# Designing an antibody Fv against inorganic pyrophosphatase

The target is inorganic pyrophosphatase: MNLLKDISCGKNPPEEINVVVEIPKGSNNKYEIDEGIGAIFLDRTLYGPQTFPFEYGFMPQTKSEDGDPLDIVLLASRPTFPGCVVKSRPVGMIYMEDEAGIDNKIIAVPIEKIDPRFKEIQNVEDLPEHQKKEFQNFFETYKLLEPNKFVKITGWDTADKAKEIIKRSVEKYKNK

The starting Fv, numbered sequentially along each chain: VH: EVKLLESGPGLVQPSQTLSLTCTVSGFSVKNYAVSWVRQPPGKGLEWIAAILANGNTLYNSALKSRLSINRDTSKSQVFLKMNSLQTEDTAIYFCTRKKTRGNRRYWGPGTMVTVSS VL: DIQMTQSPPSLSASLGDKVTITCQASQDIRRKLAWYQQKPGKAPRQLIRYASILLLGTPSRFSGSGSGRDFSFSISNVASEDIASYYCLQDYDLDTFGAGTKLEIK

In silico complex, binder last:
């Protein structure tokens, strides 16, 4: 099983997408998909005490400007596990940059059948303000003990923008 | 498609200043870090300098006093300047772009610079 | 500054041999090490990321291992097309290349 190639990007992208979880909520381990093997490897244990406040992964069969699959922040009631595929829908964007460049994230939630608790989240403005502060704090601090590493959040954007990026990235993958 | 292309003078004399340009396409220089690497003939690869997305610059400590790196985001270009050239600065000069994720890079084809009187 | 000590500086091998190249970092760099192949007059080509993970298009006869400070790179069943120089690169803190290893076929 190659998690990048053998899992479709979703039933009806950009409205319904598949998210492959790399890092479950609560993890202090940073797992990453290996492009060549298509399996999830431990990249590192974080240098600080932070844990991921969300599920983190990718949308299979997509290609971003950087050539990698789209990065997804997936909200979840309970942690899943590395390699878990969750049927989801996009609700927003997080704009950020790190030392290598722009590193934006799609925010998604599980579809209602998977978890009805997210039914009322349709756009980024529906997220609790403290939750957005928590995500920003996590991203801006989790690399602080690593030499010459940083993250800066530069903004947030709507579900429509996320869907636009998803459409483009699905097409870019097909045209590889 | 991400592409980087170096250009420069080819032949320069000692004590002069080298000016190199990396012209990029498929991405914005304000969005990604760009680095310079050189290779003297028959010798190994040497990282020289980088300009980060936020505009911060990093230099090889042994060369720092002679180097500057700048960019022009409207022209999609990154510039390397090296003062007080010596014959030992003869090398192929590459510009590279690091991916934001993973331990990977894009490379230009390189440009040869010969420092000779 | 992180120093990368690569050895040997050159290797001479017969077709079908196994060769091994090592890199030692001056400090713990976790797995932030890449291996590159460079043929004369060409840009370097990355073969391996994160010390051991082959990039797409890298032949399976290439392998890498190690973490922390000690890393190795091997070519099993050396072929004539493997004539090149090989470099490690750390990107844990800034970028530092090893001095390189030139592989020649007898």
């Amino acid at each position: 099983m190659n998690l990048l190639k053998d899992i479709s990007c979703g039933k009806n992208p950009p409205e319904e997408i598949n998210v492959v979880v790399e890092i479950p909520k609560g993890s202090n381990n940073k797992y990453e998909i290996d492009e060549g093997i298509g399996a999830i490897f431990l990249d590192r244990t974080l240098y600080g005490p932070q844990t991921f406040p969300f599920e983190y992964g990718f949308m299979p069969q997509t290609k971003s400007e950087d050539g990698d699959p789209l990065d997804i922040v997936l909200l979840a009631s309970r942690p899943t596990f590395p390699g878990c595929v969750v049927k989801s829908r996009p609700v927003g964007m997080i704009y950020m940059e790190d030392e290598a460049g722009i590193d934006n994230k799609i925010i998604a939630v599980p579809i209602e059948k998977i978890d009805p608790r997210f039914k009322e989240i349709q756009n980024v403005e529906d997220l609790p303000e403290h939750q957005k502060k928590e995500f920003q704090n996590f991203f801006e601090t989790y690399k602080l003990l690593e030499p010459n590493k940083f993250v800066k959040i530069t903004g947030w954007d709507t579900a429509d923008k996320a869907k636009e990026i998803i459409k483009r990235s699905v097409e870019k993958y097909k045209n590889k | 498609e991400v592409k980087l292309l170096e250009s420069g003078p080819g032949l320069v004399q000692p004590s002069q200043t080298l000016s190199l340009t990396c012209t990029v396409s498929g991405f914005s220089v304000k969005n990604y870090a760009v680095s310079w690497v050189r290779q003297p003939p028959g010798k190994g690869l040497e990282w020289i300098a980088a300009i980060l997305a936020n505009g911060n610059t990093l230099y090889n400590s042994a060369l720092k006093s002679r180097l500057s790196i700048n960019r022009d985001t409207s022209k999609s270009q990154v510039f390397l300047k090296m003062n007080s050239l010596q014959t030992e600065d003869t090398a192929i000069y590459f510009c590279t772009r690091k991916k934001t994720r993973g331990n990977r890079r894009y490379w230009g084809p390189g440009t040869m610079v010969t420092v000779s009187s | 500054d992180i120093q990368m000590t690569q050895s040997p500086p050159s290797l001479s091998a017969s077709l079908g041999d196994k060769v091994t190249i090592t890199c030692q970092a001056s400090q713990d760099i976790r797995r932030k090490l890449a291996w590159y192949q460079q043929k004369p007059g060409k840009a370097p080509r990355q073969l391996i990321r994160y010390a051991s993970i082959l990039l797409l298009g890298t032949p399976s006869r290439f392998s890498g291992s190690g973490s922390g400070r000690d890393f190795s790179f091997s070519i099993s069943n050396v072929a004539s097309e493997d004539i090149a120089s090989y470099y490690c690169l750390q990107d844990y803190d800034l970028d530092t290349f090893g001095a390189g290893t030139k592989l020649e076929i007898k």

Every structure here, and every gain, loss or tie in binding, is computed rather than measured.

## The light chain near target Tyr47

With light-chain Tyr92Trp installed, the design is predicted to be an equivalent binder. The CDR-L3 tyrosine hydrogen-bonds to target Tyr47 and rests against it and Pro147. Tryptophan loses the hydrogen bond but keeps both packing contacts and adds target Glu146, so the larger ring may repay the loss. The starting design remains the incumbent.

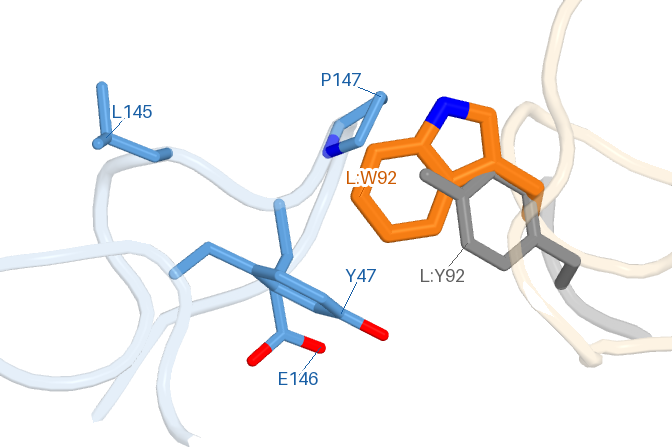
Light-chain Tyr92Trp by target Tyr47, Glu146 and Pro147, with the old side chain gray, the new one orange and target residues blue. Dashes in these pictures mark polar contacts in a single prediction; some don't hold up in repeat predictions, and the text doesn't count them.

## CDR-H3 and other loops around the acidic patch

Heavy-chain Thr100Arg/light-chain Leu94Gly lowers predicted affinity. In the incumbent, Thr100 hydrogen-bonds to target Asp66 and sits against target Ala100 and Gly101, while Leu94 only grazes target Asn148. The mutant cannot be placed reliably on the target, so there are no new contacts to read. Neither mutation can be blamed alone, and both are dropped.

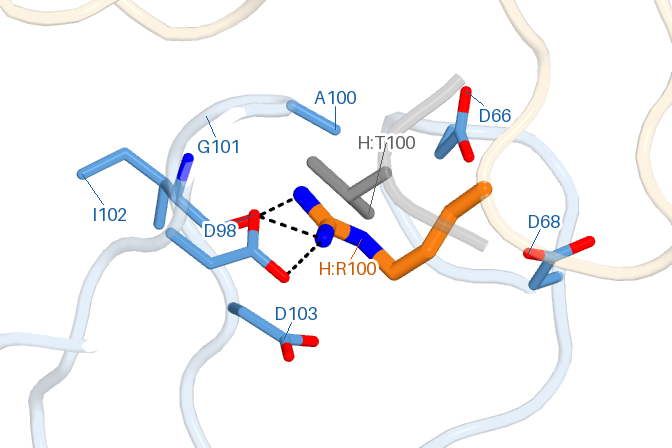
Heavy-chain Thr100Arg with target Asp66, Asp98 and Ala100 to Asp103.

Heavy-chain Asn31Gly/Arg101Lys severely undermines the modelled interaction. Asn31, in CDR-H1, lies against target Ile102 and pairs with it backbone to backbone. Arg101 forms salt bridges with target Glu22 and Asp71. Lysine is less able to span several carboxylates, and glycine may loosen the backbone, but with no trustworthy pose these are only possibilities. The incumbent stays.

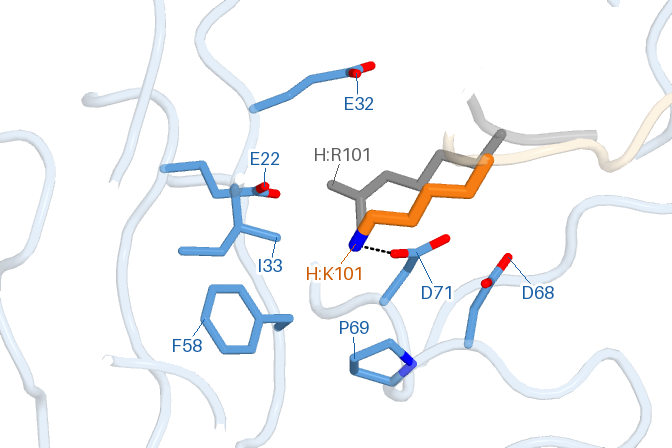
Heavy-chain Arg101Lys with target Glu22, Glu32, Asp68 and Asp71.

## CDR-L1 and the tip of CDR-H3

The next mutation is light-chain Lys32Glu, and it has no net effect on predicted binding. Lysine sits near two like charges, target Arg44 and Lys149. Glutamate removes that repulsion and hydrogen-bonds to target Tyr47, but it approaches the negative target Glu146. The effects may cancel, and the mutation is not kept.

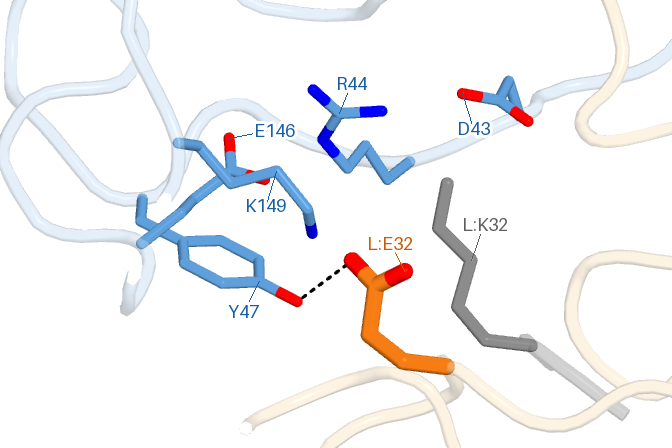
Light-chain Lys32Glu among target Arg44, Tyr47, Glu146 and Lys149.

Heavy-chain Gly102Tyr/light-chain Arg30Tyr gives what is predicted to be a superior binder. Gly102 has no stable contact, whereas Tyr102 lies against target Glu32 and Glu35 and hydrogen-bonds to the backbone of target Ile33. Light-chain position 30 keeps its packing with target Tyr47 but loses a hydrogen bond to it. The new CDR-H3 contacts are a plausible source of the gain, though the pair is not separated. This becomes the incumbent.

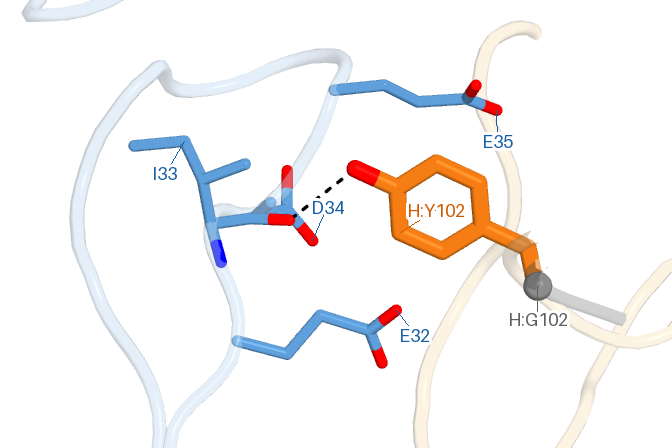
Heavy-chain Gly102Tyr beside target Glu32 to Glu35.

## The target loop around Asn148

For heavy-chain Asn54Ser/light-chain Asp93Gln, the affinity prediction points down. Asn54 only brushes target Glu97 and Phe150, and serine brushes just Glu97. Gln93 still rests on target Pro147 but lacks the aspartate's hydrogen bond to target Asn148. Light-chain Asp91 also loses a backbone hydrogen bond with target Lys149. A looser hold on this loop could explain the decline, although the serine may contribute. Neither is kept.

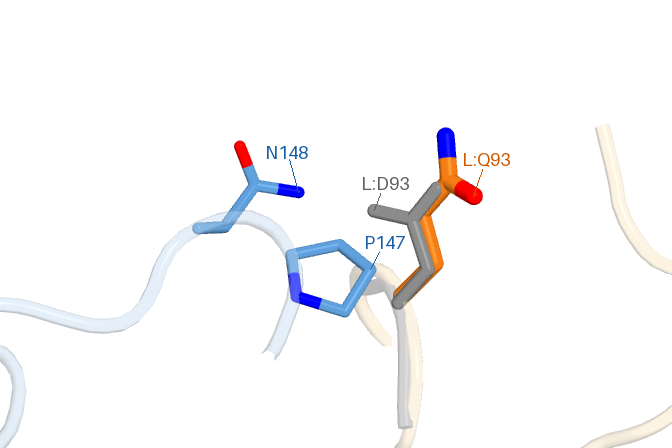
Light-chain Asp93Gln beside target Pro147 and Asn148.

## Along CDR-H3

Heavy-chain Arg97Trp leaves the modelled interaction essentially undisturbed. A salt bridge to target Asp66 gives way to a hydrogen bond with the backbone of target Ala100. Elsewhere, the heavy chain gains contacts with target Glu99, Asn148 and Phe150, while heavy-chain Arg101 loses its bridge to target Glu32. It looks like an even trade, and the incumbent keeps arginine.

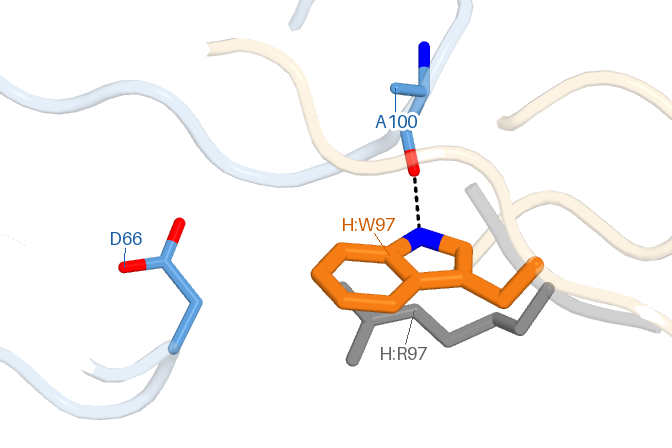
Heavy-chain Arg97Trp near target Asp66 and Ala100.

Change the binder by heavy-chain Tyr102Leu, and a large predicted impairment follows. Leucine hardly reaches target Glu32 and Ile33, and the Glu35 packing and Ile33 hydrogen bond disappear. Heavy-chain Arg97 and Thr100 also lose bonds to target Asp66. Hydrophobic bulk alone seems insufficient here, and the tyrosine, which stays, may steady the whole loop.

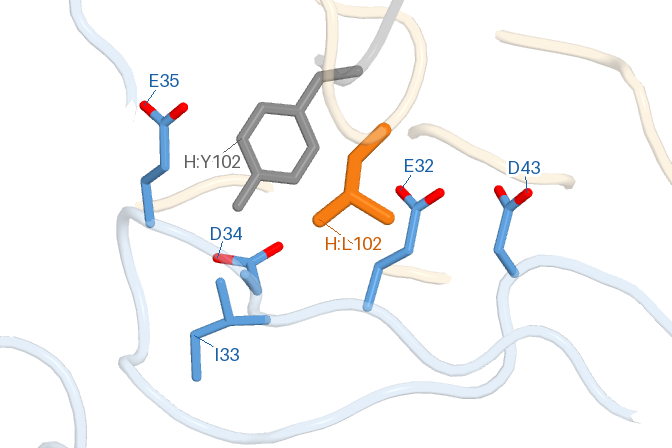
Heavy-chain Tyr102Leu with target Glu32 to Glu35 and Asp43.

With heavy-chain Arg104Tyr, the design is expected to bind less well. Arginine pairs with target Glu35, but the neutral tyrosine finds no lasting partner. Heavy-chain Arg101 loses its salt bridges to target Glu22 and Glu32 as well, so Arg104 probably supports its neighbours besides supplying charge. The mutation is discarded.

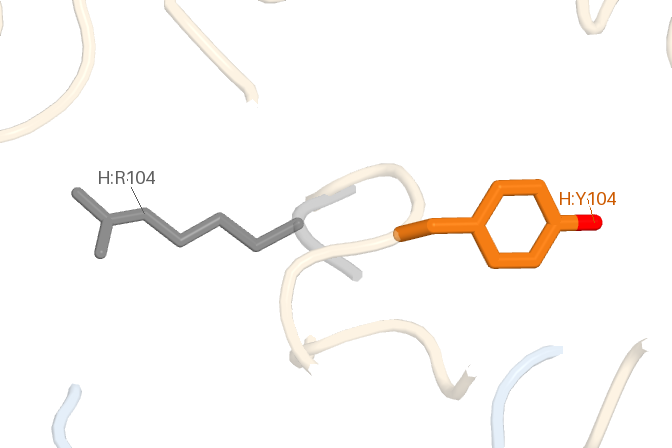
Heavy-chain Arg104Tyr, with the old binder laid onto the new pose and no target residue close enough to draw.

## Charged sites facing CDR-L1 and CDR-H3

Light-chain Lys32Glu, made on the present incumbent, raises predicted affinity. Here the lysine pairs with target Glu146 but sits near target Arg44. Glutamate reverses that arrangement, bridging to Arg44 while lying near Glu146, and it hydrogen-bonds to target Tyr47. The Arg44 bridge did not appear in the earlier, neutral attempt, so the two tyrosines added since may have altered the fit. This is the new incumbent.

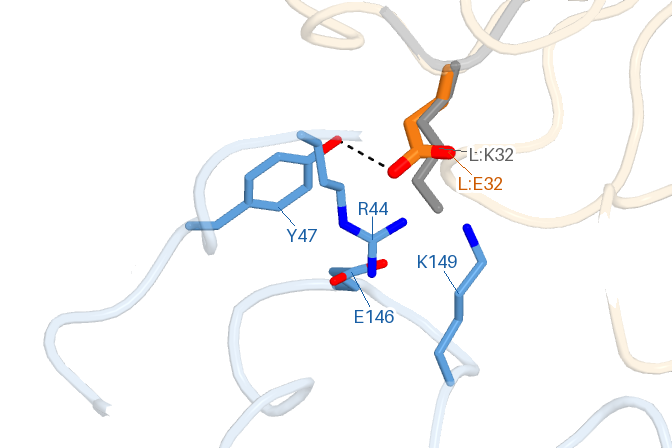
Light-chain Lys32Glu with target Arg44, Tyr47, Glu146 and Lys149.

Heavy-chain Thr100Arg, this time alone, reinforces the modelled interaction. Arginine gives up the threonine's side-chain hydrogen bond to target Asp66 but keeps the backbone one. Its long, positive side chain forms salt bridges with target Asp98 and Asp103 and hydrogen-bonds to the backbone of target Gly101 and Ile102. The earlier loss could therefore reflect light-chain Leu94Gly or the different background. Arg100 is carried forward.

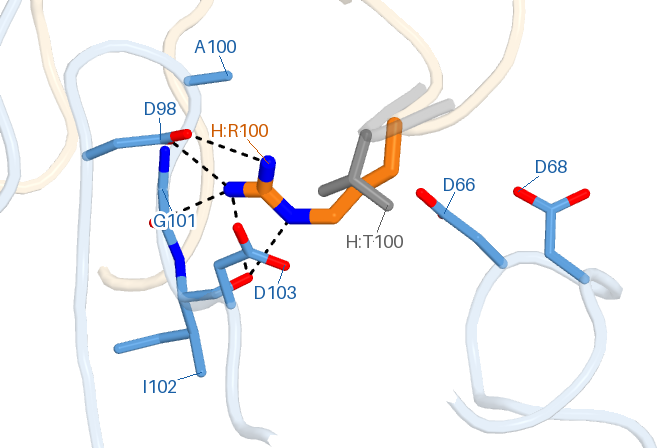
Heavy-chain Thr100Arg with target Asp66, Asp98, Gly101, Ile102 and Asp103.

## Across CDR-L1 and CDR-L2

Light-chain Arg31Gly brings no net change in predicted binding. Neither residue holds a steady contact with the target. Neighbouring light-chain Glu32 loses its salt bridge to target Arg44 at no evident cost, which cautions against crediting that bridge too heavily. The incumbent is unchanged.

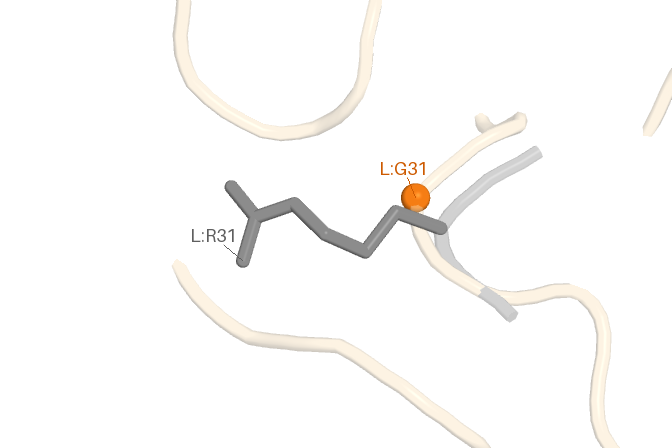
Light-chain Arg31Gly, with no target residue close enough to draw.

With light-chain Glu32Val installed, the design is predicted to be an inferior binder. Glutamate bridges to target Arg44 and both packs against and hydrogen-bonds to target Tyr47. Short, nonpolar valine merely grazes Tyr47. Escaping the like charge of target Glu146 apparently does not make up for those losses, so glutamate stays.

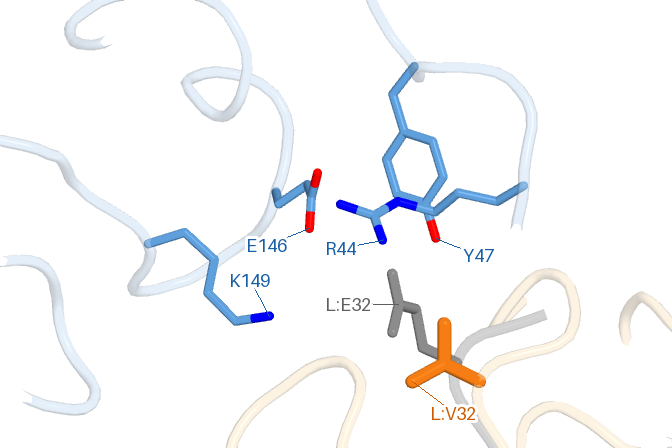
Light-chain Glu32Val among target Arg44, Tyr47, Glu146 and Lys149.

Light-chain Leu55Gln moves predicted affinity up. Both side chains only skim target Glu35. Elsewhere, light-chain Arg49 loses salt bridges to target Glu32 and Asp43, and heavy-chain Tyr32 stops packing against target Asp66. The contacts do not explain the gain, but this design becomes the incumbent.

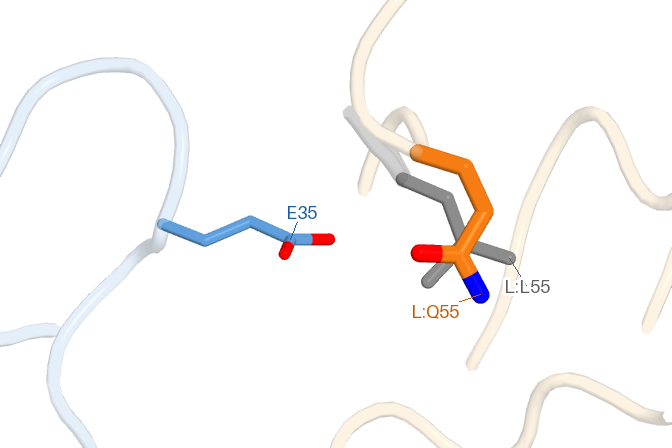
Light-chain Leu55Gln near target Glu35.

## The target strand at Glu32 to Asp34

Heavy-chain Tyr102Lys sharply weakens the modelled interaction. Lysine gains a salt bridge to target Asp34 and still touches target Glu35, but it loses the packing with target Glu32 and Ile33 and the hydrogen bond to the Ile33 backbone. Heavy-chain Lys99 and Arg100 also lose contacts with target Asp66. As with leucine, the ring and its hydroxyl seem hard to replace, even by a complementary charge. Tyrosine stays.

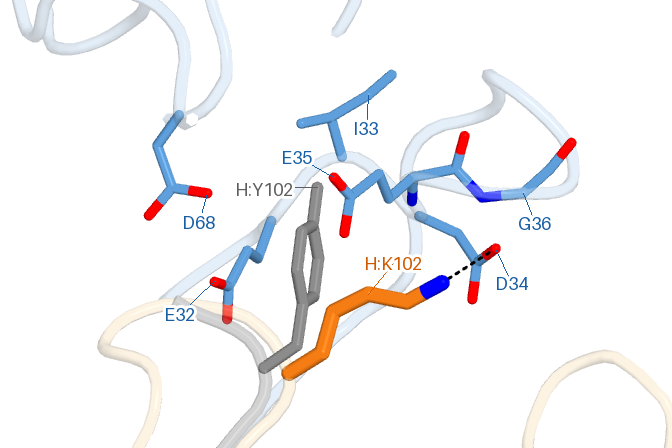
Heavy-chain Tyr102Lys beside target Glu32 to Gly36 and Asp68.

## What this target wants

The best design carries heavy-chain Thr100Arg/Gly102Tyr and light-chain Arg30Tyr/Lys32Glu/Leu55Gln. It is predicted to bind far better than the start, with a confidently modelled interface.

Its sequence: VH: EVKLLESGPGLVQPSQTLSLTCTVSGFSVKNYAVSWVRQPPGKGLEWIAAILANGNTLYNSALKSRLSINRDTSKSQVFLKMNSLQTEDTAIYFCTRKKRRYNRRYWGPGTMVTVSS VL: DIQMTQSPPSLSASLGDKVTITCQASQDIYRELAWYQQKPGKAPRQLIRYASILQLGTPSRFSGSGSGRDFSFSISNVASEDIASYYCLQDYDLDTFGAGTKLEIK

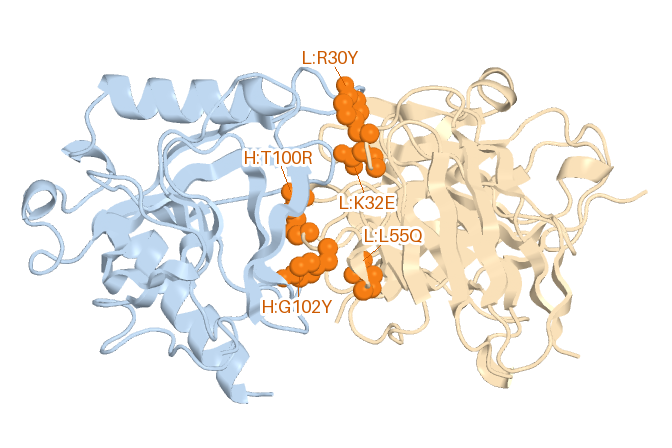
The final complex, with the target pale blue, the binder pale orange and side chains that differ from the start as orange spheres.

The predictions favor a positively charged CDR-H3 set against the target's acidic residues. On the heavy chain, Arg100 pairs with target Asp98 and Asp103, Arg101 with target Glu22, Glu32 and Asp71, Lys99 with target Asp68, and Arg104 with target Glu35. Arg97 pairs with target Asp66, though tryptophan does about as well. At heavy-chain position 102 they favor tyrosine, which offers a flat ring and a hydrogen bond to the backbone of target Ile33. Heavy-chain Asn31 and Ala33 add backbone pairing with target Ile102 and Ala100.

On the light chain, the favored design surrounds target Tyr47 with Tyr30, Tyr92 (tryptophan is tolerated) and Glu32, whose benefit depends on the background. Asp93 hydrogen-bonds to target Asn148, and Gln55 is preferred for reasons that remain unclear.

The predictions argue against leucine or lysine at heavy-chain 102, tyrosine at heavy-chain 104 and valine at light-chain 32. They also disfavor heavy-chain Asn31Gly/Arg101Lys and heavy-chain Asn54Ser/light-chain Asp93Gln, though only as pairs. A mutation that ties or loses in one setting can be worth retesting alone once the rest of the interface has changed.